Client: The target is an RNA-binding S4 domain-containing protein from a Saprospiraceae bacterium, possibly a single domain of it: MIELSIQLSGQEYIELNKLLKLMNVVDSGGMANQMILDGEVKVNGNPAHEKRKKIRPGDVVAIGDHRIEVIAQDPEL

My starting antibody Fv, numbered sequentially along each chain, is: VH: EVQLVESGGGLVQPGGSLRLSCAASGFTFSNYNMSWVRQAPGKGLEWVSVIRSDGRTYYADSVKGRFTISRHNSKNTLYLQMNSLRAEDTAVYYCARIGPGLDVWGQGTTVTVSS VL: DIVMTQSPSFLSASVGDRVTITCRASQGIDDLLAWYQQKPGKAPKLLIYAADFLQSGVPSRFSGSGSGTEFTLTISSLQPEDFATYYCQQQDGGGIVTFGQGTKLEIK

How does it sit?

Consultant: All structures and binding effects here are inferred by computation, not observed. Heavy-chain N31 and Y32 lie along the target's first strand at I2, E3 and L4. Heavy-chain P100 and light-chain Y49 cover target I6 and helix residue L22, while light-chain F53 rests on target L8, Q11, Y13 and I14. Light-chain D30 and D31 form salt bridges with the helix's K21 and K18 respectively, and heavy-chain R56 with target D27.

Client: What about heavy-chain G99→N with light-chain D31→F/V97→L?

Consultant: This mutant scores far above the start and becomes the incumbent. The pose shifts. In CDR-H3, glycine only grazed the target, whereas N99 lies against target I6 and Q7 and hydrogen-bonds to the Q7 backbone. Light-chain F31 exchanges a salt bridge for packing on target K18, K21 and L22, plausible because lysine's long stem is nonpolar. Light-chain L97 makes no lasting contact. The mutations arrive together, so none earns sole credit.

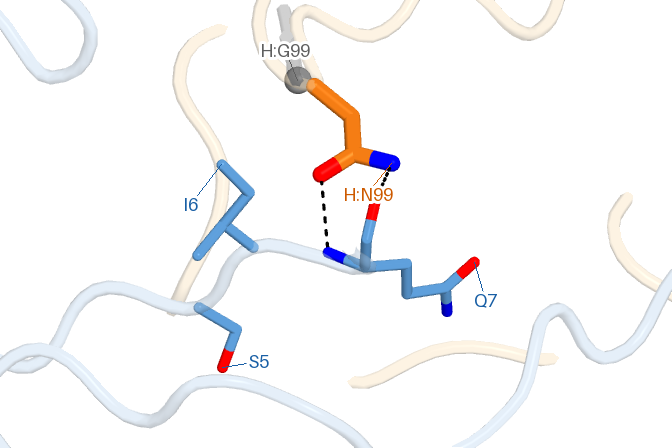
Heavy-chain G99→N by target S5, I6 and Q7, with the old binder overlaid on the new pose; the old side chain is gray, the new orange and the target blue. The close-ups each come from a single predicted structure, whose polar contacts are dashed; the text counts only contacts that most of the models share.

Client: And heavy-chain R52→S/N99→S with light-chain F31→Q/S56→T?

Consultant: That is predicted to be severely damaging. Heavy-chain S52 loses arginine's hydrogen bond to the target's N24 backbone, and S99 keeps its backbone partner but loses its packing. Light-chain Q31 touches only target K18. Light-chain T56 adds hydrogen bonds around target S9 and G10, apparently too little compensation.

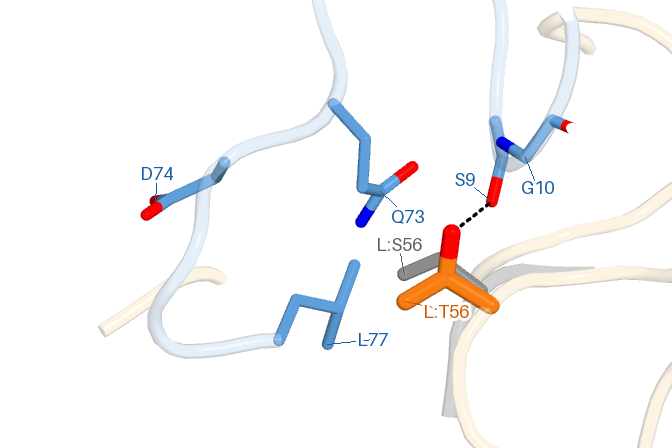
Light-chain S56→T near target S9, G10 and Q73.

Client: How does heavy-chain Y32→H/S53→Y fare?

Consultant: It scores far below the incumbent. In CDR-H2, Y53 reaches target I2 and H66, where serine made little contact, but H32 loses tyrosine's contact with target S5. The pose moves, and heavy-chain N31 gives up its hydrogen bonds to S5. That loosened hold on the strand may be the cost.

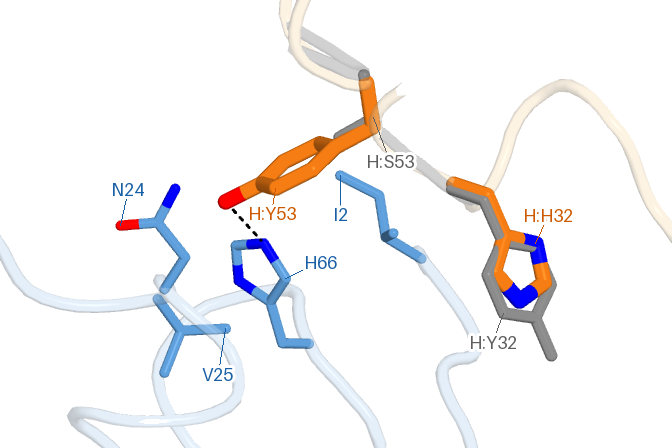
Heavy-chain S53→Y/Y32→H near target I2 and H66, with the old binder overlaid on the new pose.

Client: Suppose we take heavy-chain N31→D/N99→G with light-chain F31→D/L97→A.

Consultant: It is less likely to bind, by the model. The pose shifts, heavy-chain G99 loses its hold on target I6 and Q7, and heavy-chain D31 lacks asparagine's bonds to target S5. Light-chain D31 regains the K18 salt bridge but leaves target K21 and L22, while A97 stays out of contact. Undoing two earlier mutations plausibly contributes to the drop.

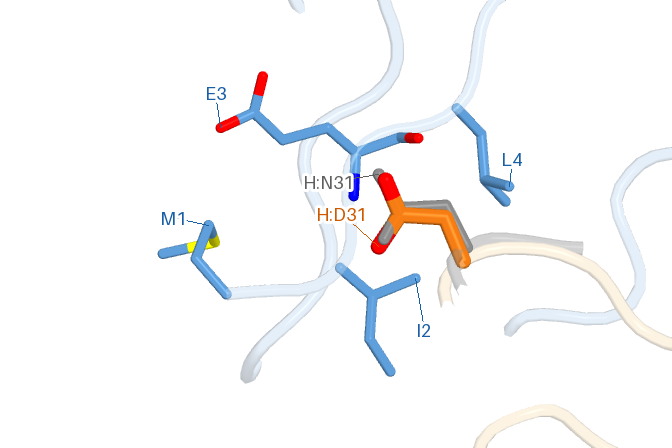
Heavy-chain N31→D beside target I2, E3 and L4, with the old binder overlaid on the new pose.

Client: What of heavy-chain S53→Y/P100→H with light-chain Q55→E/G93→Y?

Consultant: This is expected to enhance affinity, and all four mutations enter the incumbent. Heavy-chain Y53 packs against target I2 and H66, and H100 covers target I6 and L22 as proline did. In CDR-L3, Y93 reaches target K21, where glycine had no steady partner. Light-chain E55 loses a hydrogen bond to target S9. The pose shifts, returning heavy-chain N31 to the target's E3 backbone and Y32 to L4. The added aromatic surface probably helps, though Y53 also appeared in a losing mutant.

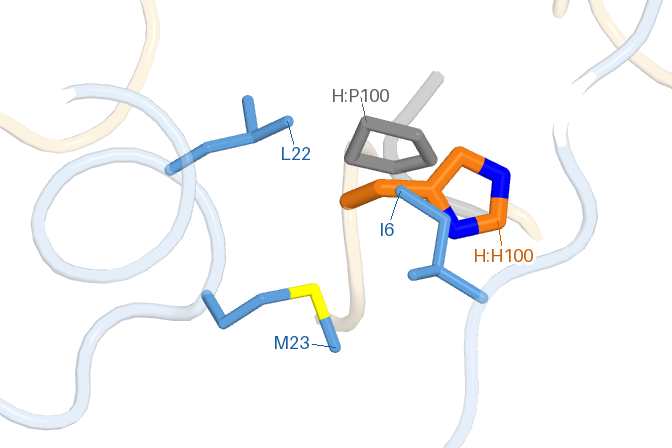
Heavy-chain P100→H beside target I6, L22 and M23.

Client: How about heavy-chain Y32→W/Y53→I with light-chain D30→N?

Consultant: It is far inferior by the score. Heavy-chain W32 spreads over target S5, I6, Q7 and I71 in an altered pose, and I53 trades target H66 for L4. Neutral light-chain N30 cannot keep the K21 salt bridge. A larger ring brings more contact here without rescuing the design.

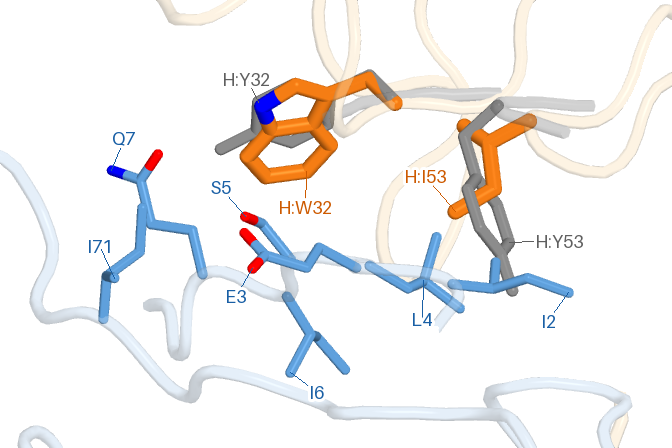
Heavy-chain Y32→W/Y53→I along target I2 to Q7 and I71, with the old binder overlaid on the new pose.

Client: And heavy-chain Y32→L with light-chain D30→S/F53→K/G94→S?

Consultant: Predicted affinity falls sharply. No reliable pose emerges, so the new contacts are unknown. The mutant removes the ring on target L4, the acid paired with target K21, and the phenylalanine against target L8, Q11, I14 and K18; light-chain G94 had no steady contact. Lysine seems ill suited to a partly nonpolar patch beside another lysine, but that is inference.

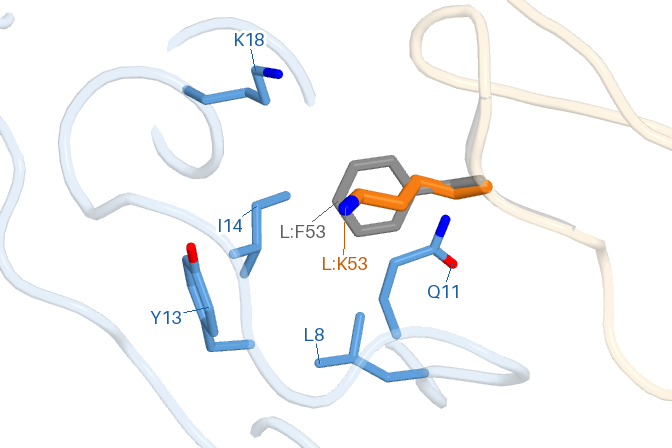
Light-chain F53→K near target L8, I14 and K18, with the mutant overlaid on the earlier pose.

Client: What does light-chain D30→S/L32→F do?

Consultant: It scores below the incumbent. S30 loses the salt bridge to target K21, although light-chain D92 picks that lysine up. F32 touches target K21 and L22 just as leucine did, while neighbouring F31 loses K21. Either the lost charge or crowding between the rings could be responsible.

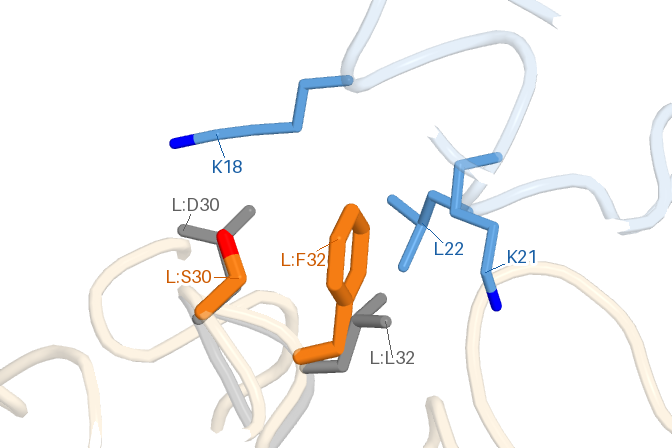
Light-chain L32→F/D30→S facing target K18, K21 and L22.

Client: What happens with heavy-chain Y32→H and light-chain G94→L?

Consultant: The pair is predicted to be advantageous and is carried forward. Heavy-chain H32 keeps tyrosine's contact with target L4. Light-chain L94 packs against the target's loop at D27, where glycine had no stable contact. That new surface is a plausible gain, though not isolated. H32 lacked a steady contact in its earlier mutant, so its worth may depend on the surrounding design.

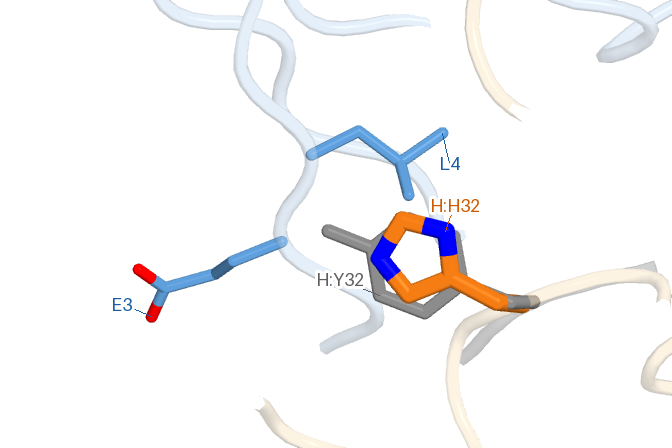
Heavy-chain Y32→H beside target E3 and L4.

Client: Consider heavy-chain N31→D/Y53→S/H100→P with light-chain Y93→G.

Consultant: This is expected to reduce affinity greatly. Heavy-chain S53 leaves target H66 and only brushes I2, and light-chain G93 gives up tyrosine's contacts with target K21, S28 and G29. Heavy-chain P100 still covers target I6 and L22, adding M23. Heavy-chain D31 keeps its backbone bond but puts an acid against target E3. Losing both tyrosines looks costly, and charge repulsion may add to it.

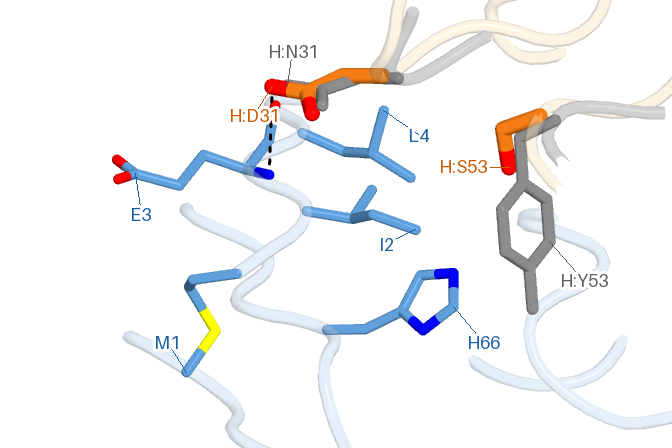
Heavy-chain N31→D/Y53→S near target I2, E3 and H66.

Client: And heavy-chain I98→L with light-chain F31→Y/Y49→M/S56→T?

Consultant: That mutant is much less likely to bind, by the model. Its placement is too uncertain to read contacts from. Heavy-chain I98 only skimmed target N24, but light-chain F31 covered the helix lysines, Y49 covered target I6 and L22, and S56 hydrogen-bonded to target Q7. Several modest-looking substitutions thus touch much of the interface, and the culprit is unclear.

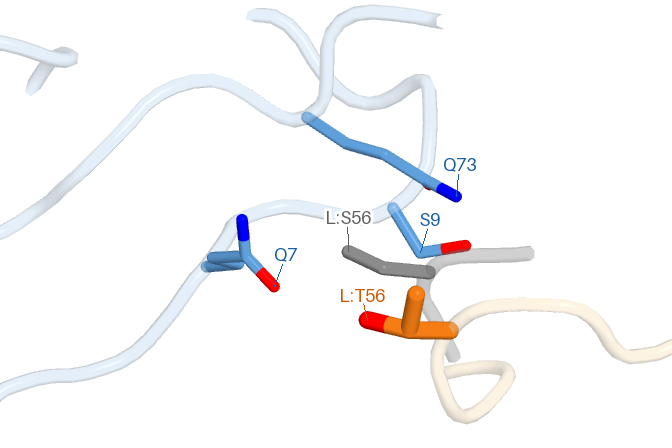
Light-chain S56→T near target Q7, S9 and Q73.

Client: What about heavy-chain I98→W with light-chain F31→R/L54→S/S56→R?

Consultant: It scores well below the incumbent, by a wide margin. Heavy-chain W98 gains contacts with target L22 and N24, and light-chain R56 swaps target Q7 for a salt bridge with D74. Light-chain position 54 remains marginal. Light-chain R31, however, loses target K21 and sets a positive charge against K18, which may outweigh those gains.

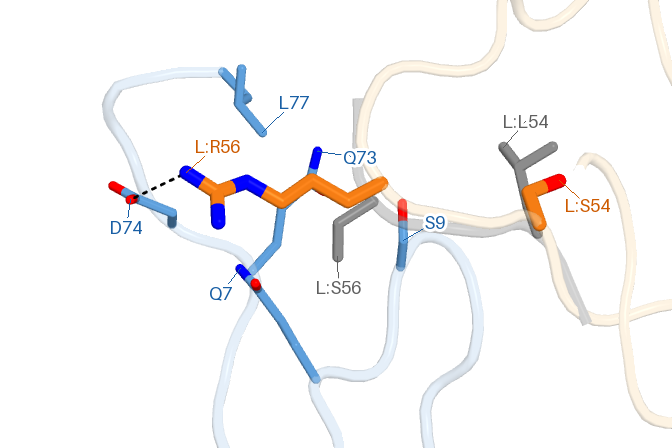
Light-chain S56→R/L54→S near target Q7, S9 and D74.

Client: How is heavy-chain H32→Y/N33→Y/N99→H?

Consultant: It is predicted to be strongly damaging. Y32 still meets target L4, Y33 gains packing on target N24, and H99 keeps asparagine's bond to the target's S5 backbone while adding I6 and M23. Heavy-chain R52 loses its bond to N24, but the contacts do not really explain so large a fall.

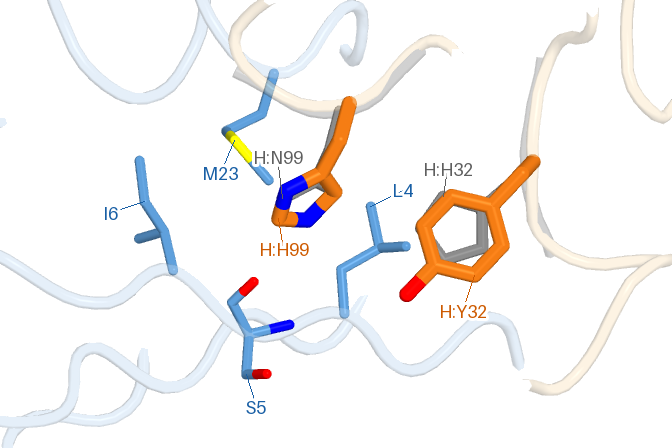
Heavy-chain N99→H/H32→Y near target L4, S5, I6 and M23.

Client: And heavy-chain Y53→N/R56→Y/I98→T with light-chain E55→S?

Consultant: By the score, it is greatly inferior. Heavy-chain N53 leaves target I2 and H66 for E3 and L4, Y56 forfeits the D27 salt bridge, and T98 has no lasting contact. The pose shifts, taking heavy-chain H32 off target L4. Light-chain S55 gains a hydrogen bond to target S9, seemingly a poor exchange for the lost packing and charge pair.

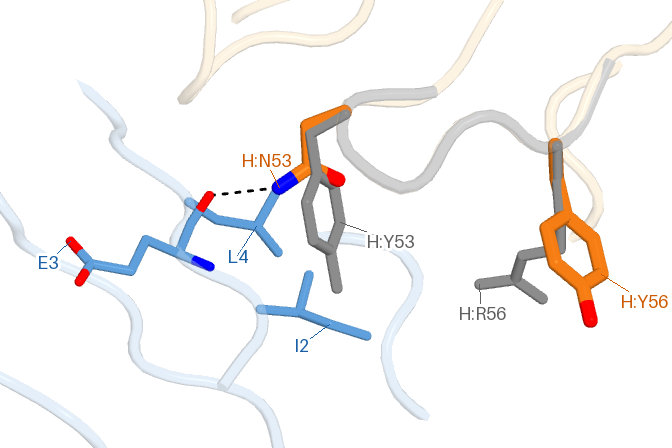
Heavy-chain Y53→N/R56→Y near target I2, E3 and L4, with the old binder overlaid on the new pose.

Client: What follows from heavy-chain N99→D with light-chain L32→I/Y49→N?

Consultant: Expect a large reduction in predicted affinity. Heavy-chain D99 loses the bond to the target's S5 backbone; unlike asparagine, a charged aspartate side chain cannot donate a hydrogen bond. Light-chain N49, a framework position, keeps target L22 but loses I6. Light-chain I32 packs more fully on the helix, evidently without making up the difference.

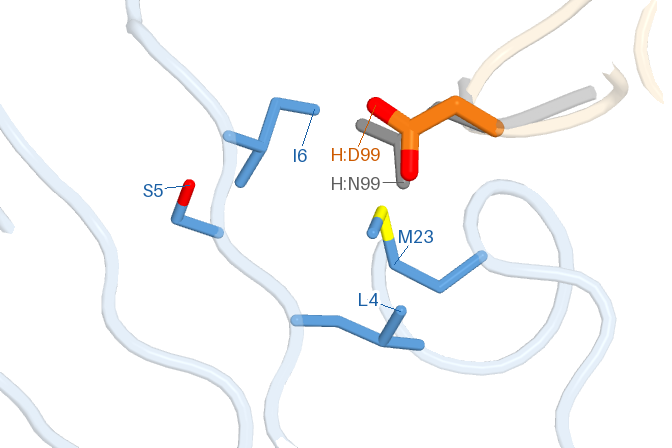
Heavy-chain N99→D near target L4, S5, I6 and M23.

Client: How does light-chain D52→E/F53→L/Y93→A compare?

Consultant: It scores far below the incumbent. E52 trades a backbone bond with target Q11 for a salt bridge with K18. L53 retains target Q11 and I14 but loses L8 and K18. A93 meets target N24 and D27 instead of K21, S28 and G29. Both smaller side chains appear to leave useful surface uncovered.

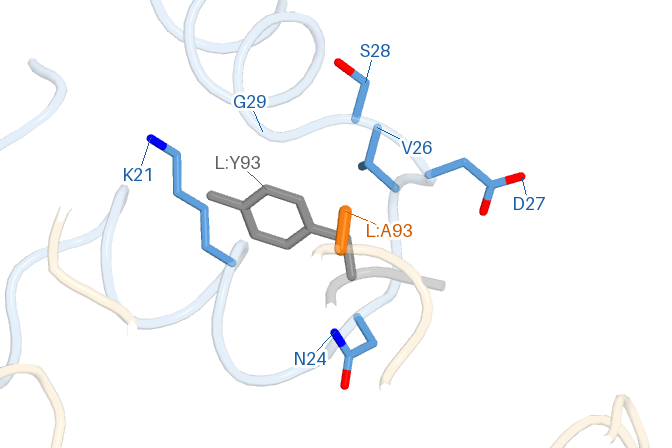
Light-chain Y93→A near target K21, N24, D27, S28 and G29.

Client: And heavy-chain N99→Y with light-chain L32→Y?

Consultant: The model makes it far less likely to bind. Heavy-chain Y99 keeps the S5 backbone bond and adds target M23 and N24, while light-chain Y32 reaches target K18 and K21. Yet light-chain D30 and F31 both lose K21, and heavy-chain H32 loses L4. The bulky rings may be displacing established contacts.

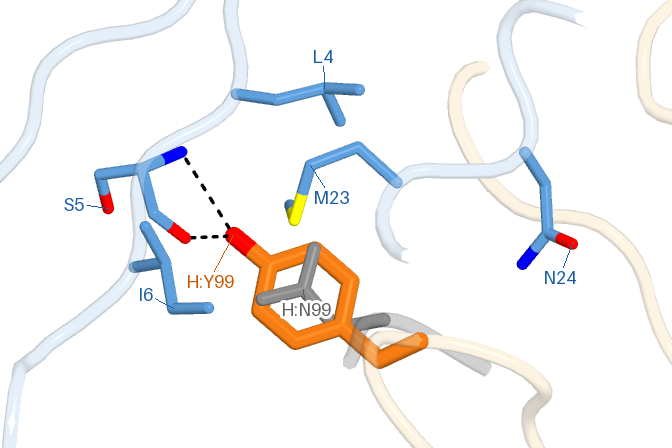
Heavy-chain N99→Y near target S5, M23 and N24.

Client: Which design is best overall?

Consultant: The one carrying heavy-chain Y32→H/S53→Y/G99→N/P100→H and light-chain D31→F/Q55→E/G93→Y/G94→L/V97→L. It scores far above the start, with a confidently predicted interface: VH: EVQLVESGGGLVQPGGSLRLSCAASGFTFSNHNMSWVRQAPGKGLEWVSVIRYDGRTYYADSVKGRFTISRHNSKNTLYLQMNSLRAEDTAVYYCARINHGLDVWGQGTTVTVSS VL: DIVMTQSPSFLSASVGDRVTITCRASQGIDFLLAWYQQKPGKAPKLLIYAADFLESGVPSRFSGSGSGTEFTLTISSLQPEDFATYYCQQQDYLGILTFGQGTKLEIK

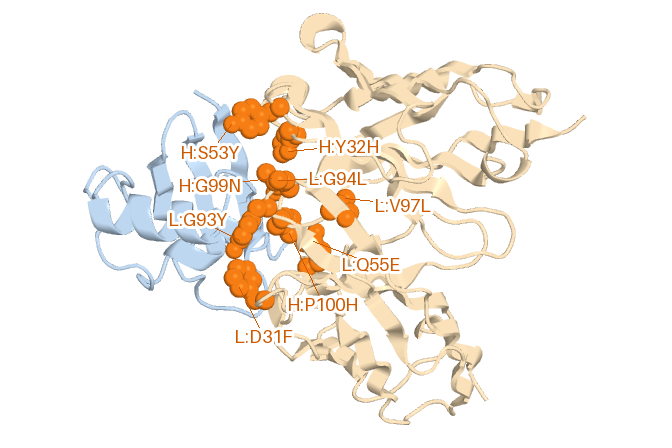
The whole final complex, with the target pale blue, the binder pale orange and side chains differing from the start as orange spheres.

Client: So what does this target want from a binder?

Consultant: The predictions favor aromatic cover over its strand and helix: heavy-chain Y53 on target I2 and H66, heavy-chain H32 on L4, and heavy-chain H100 with light-chain Y49 on I6 and L22. Light-chain F31 suits the target's lysines, F53 the L8 and I14 patch, and Y93 and L94 the surface at K21 and D27 to G29.

They also favor a compact, neutral hydrogen-bonding residue at heavy-chain 99, with heavy-chain N31 and R52 bonding to the target's backbone and light-chain S56 to Q7. Charge pairs worth keeping are light-chain D30 with target K21 and heavy-chain R56 with target D27.

They disfavor shrinking the aromatics at position 53 of either chain or light-chain 49 and 93, placing positive charge beside target K18, and crowding heavy-chain 99 or light-chain 32 with rings. Every mutant changes several residues, so these preferences are inferred from combinations.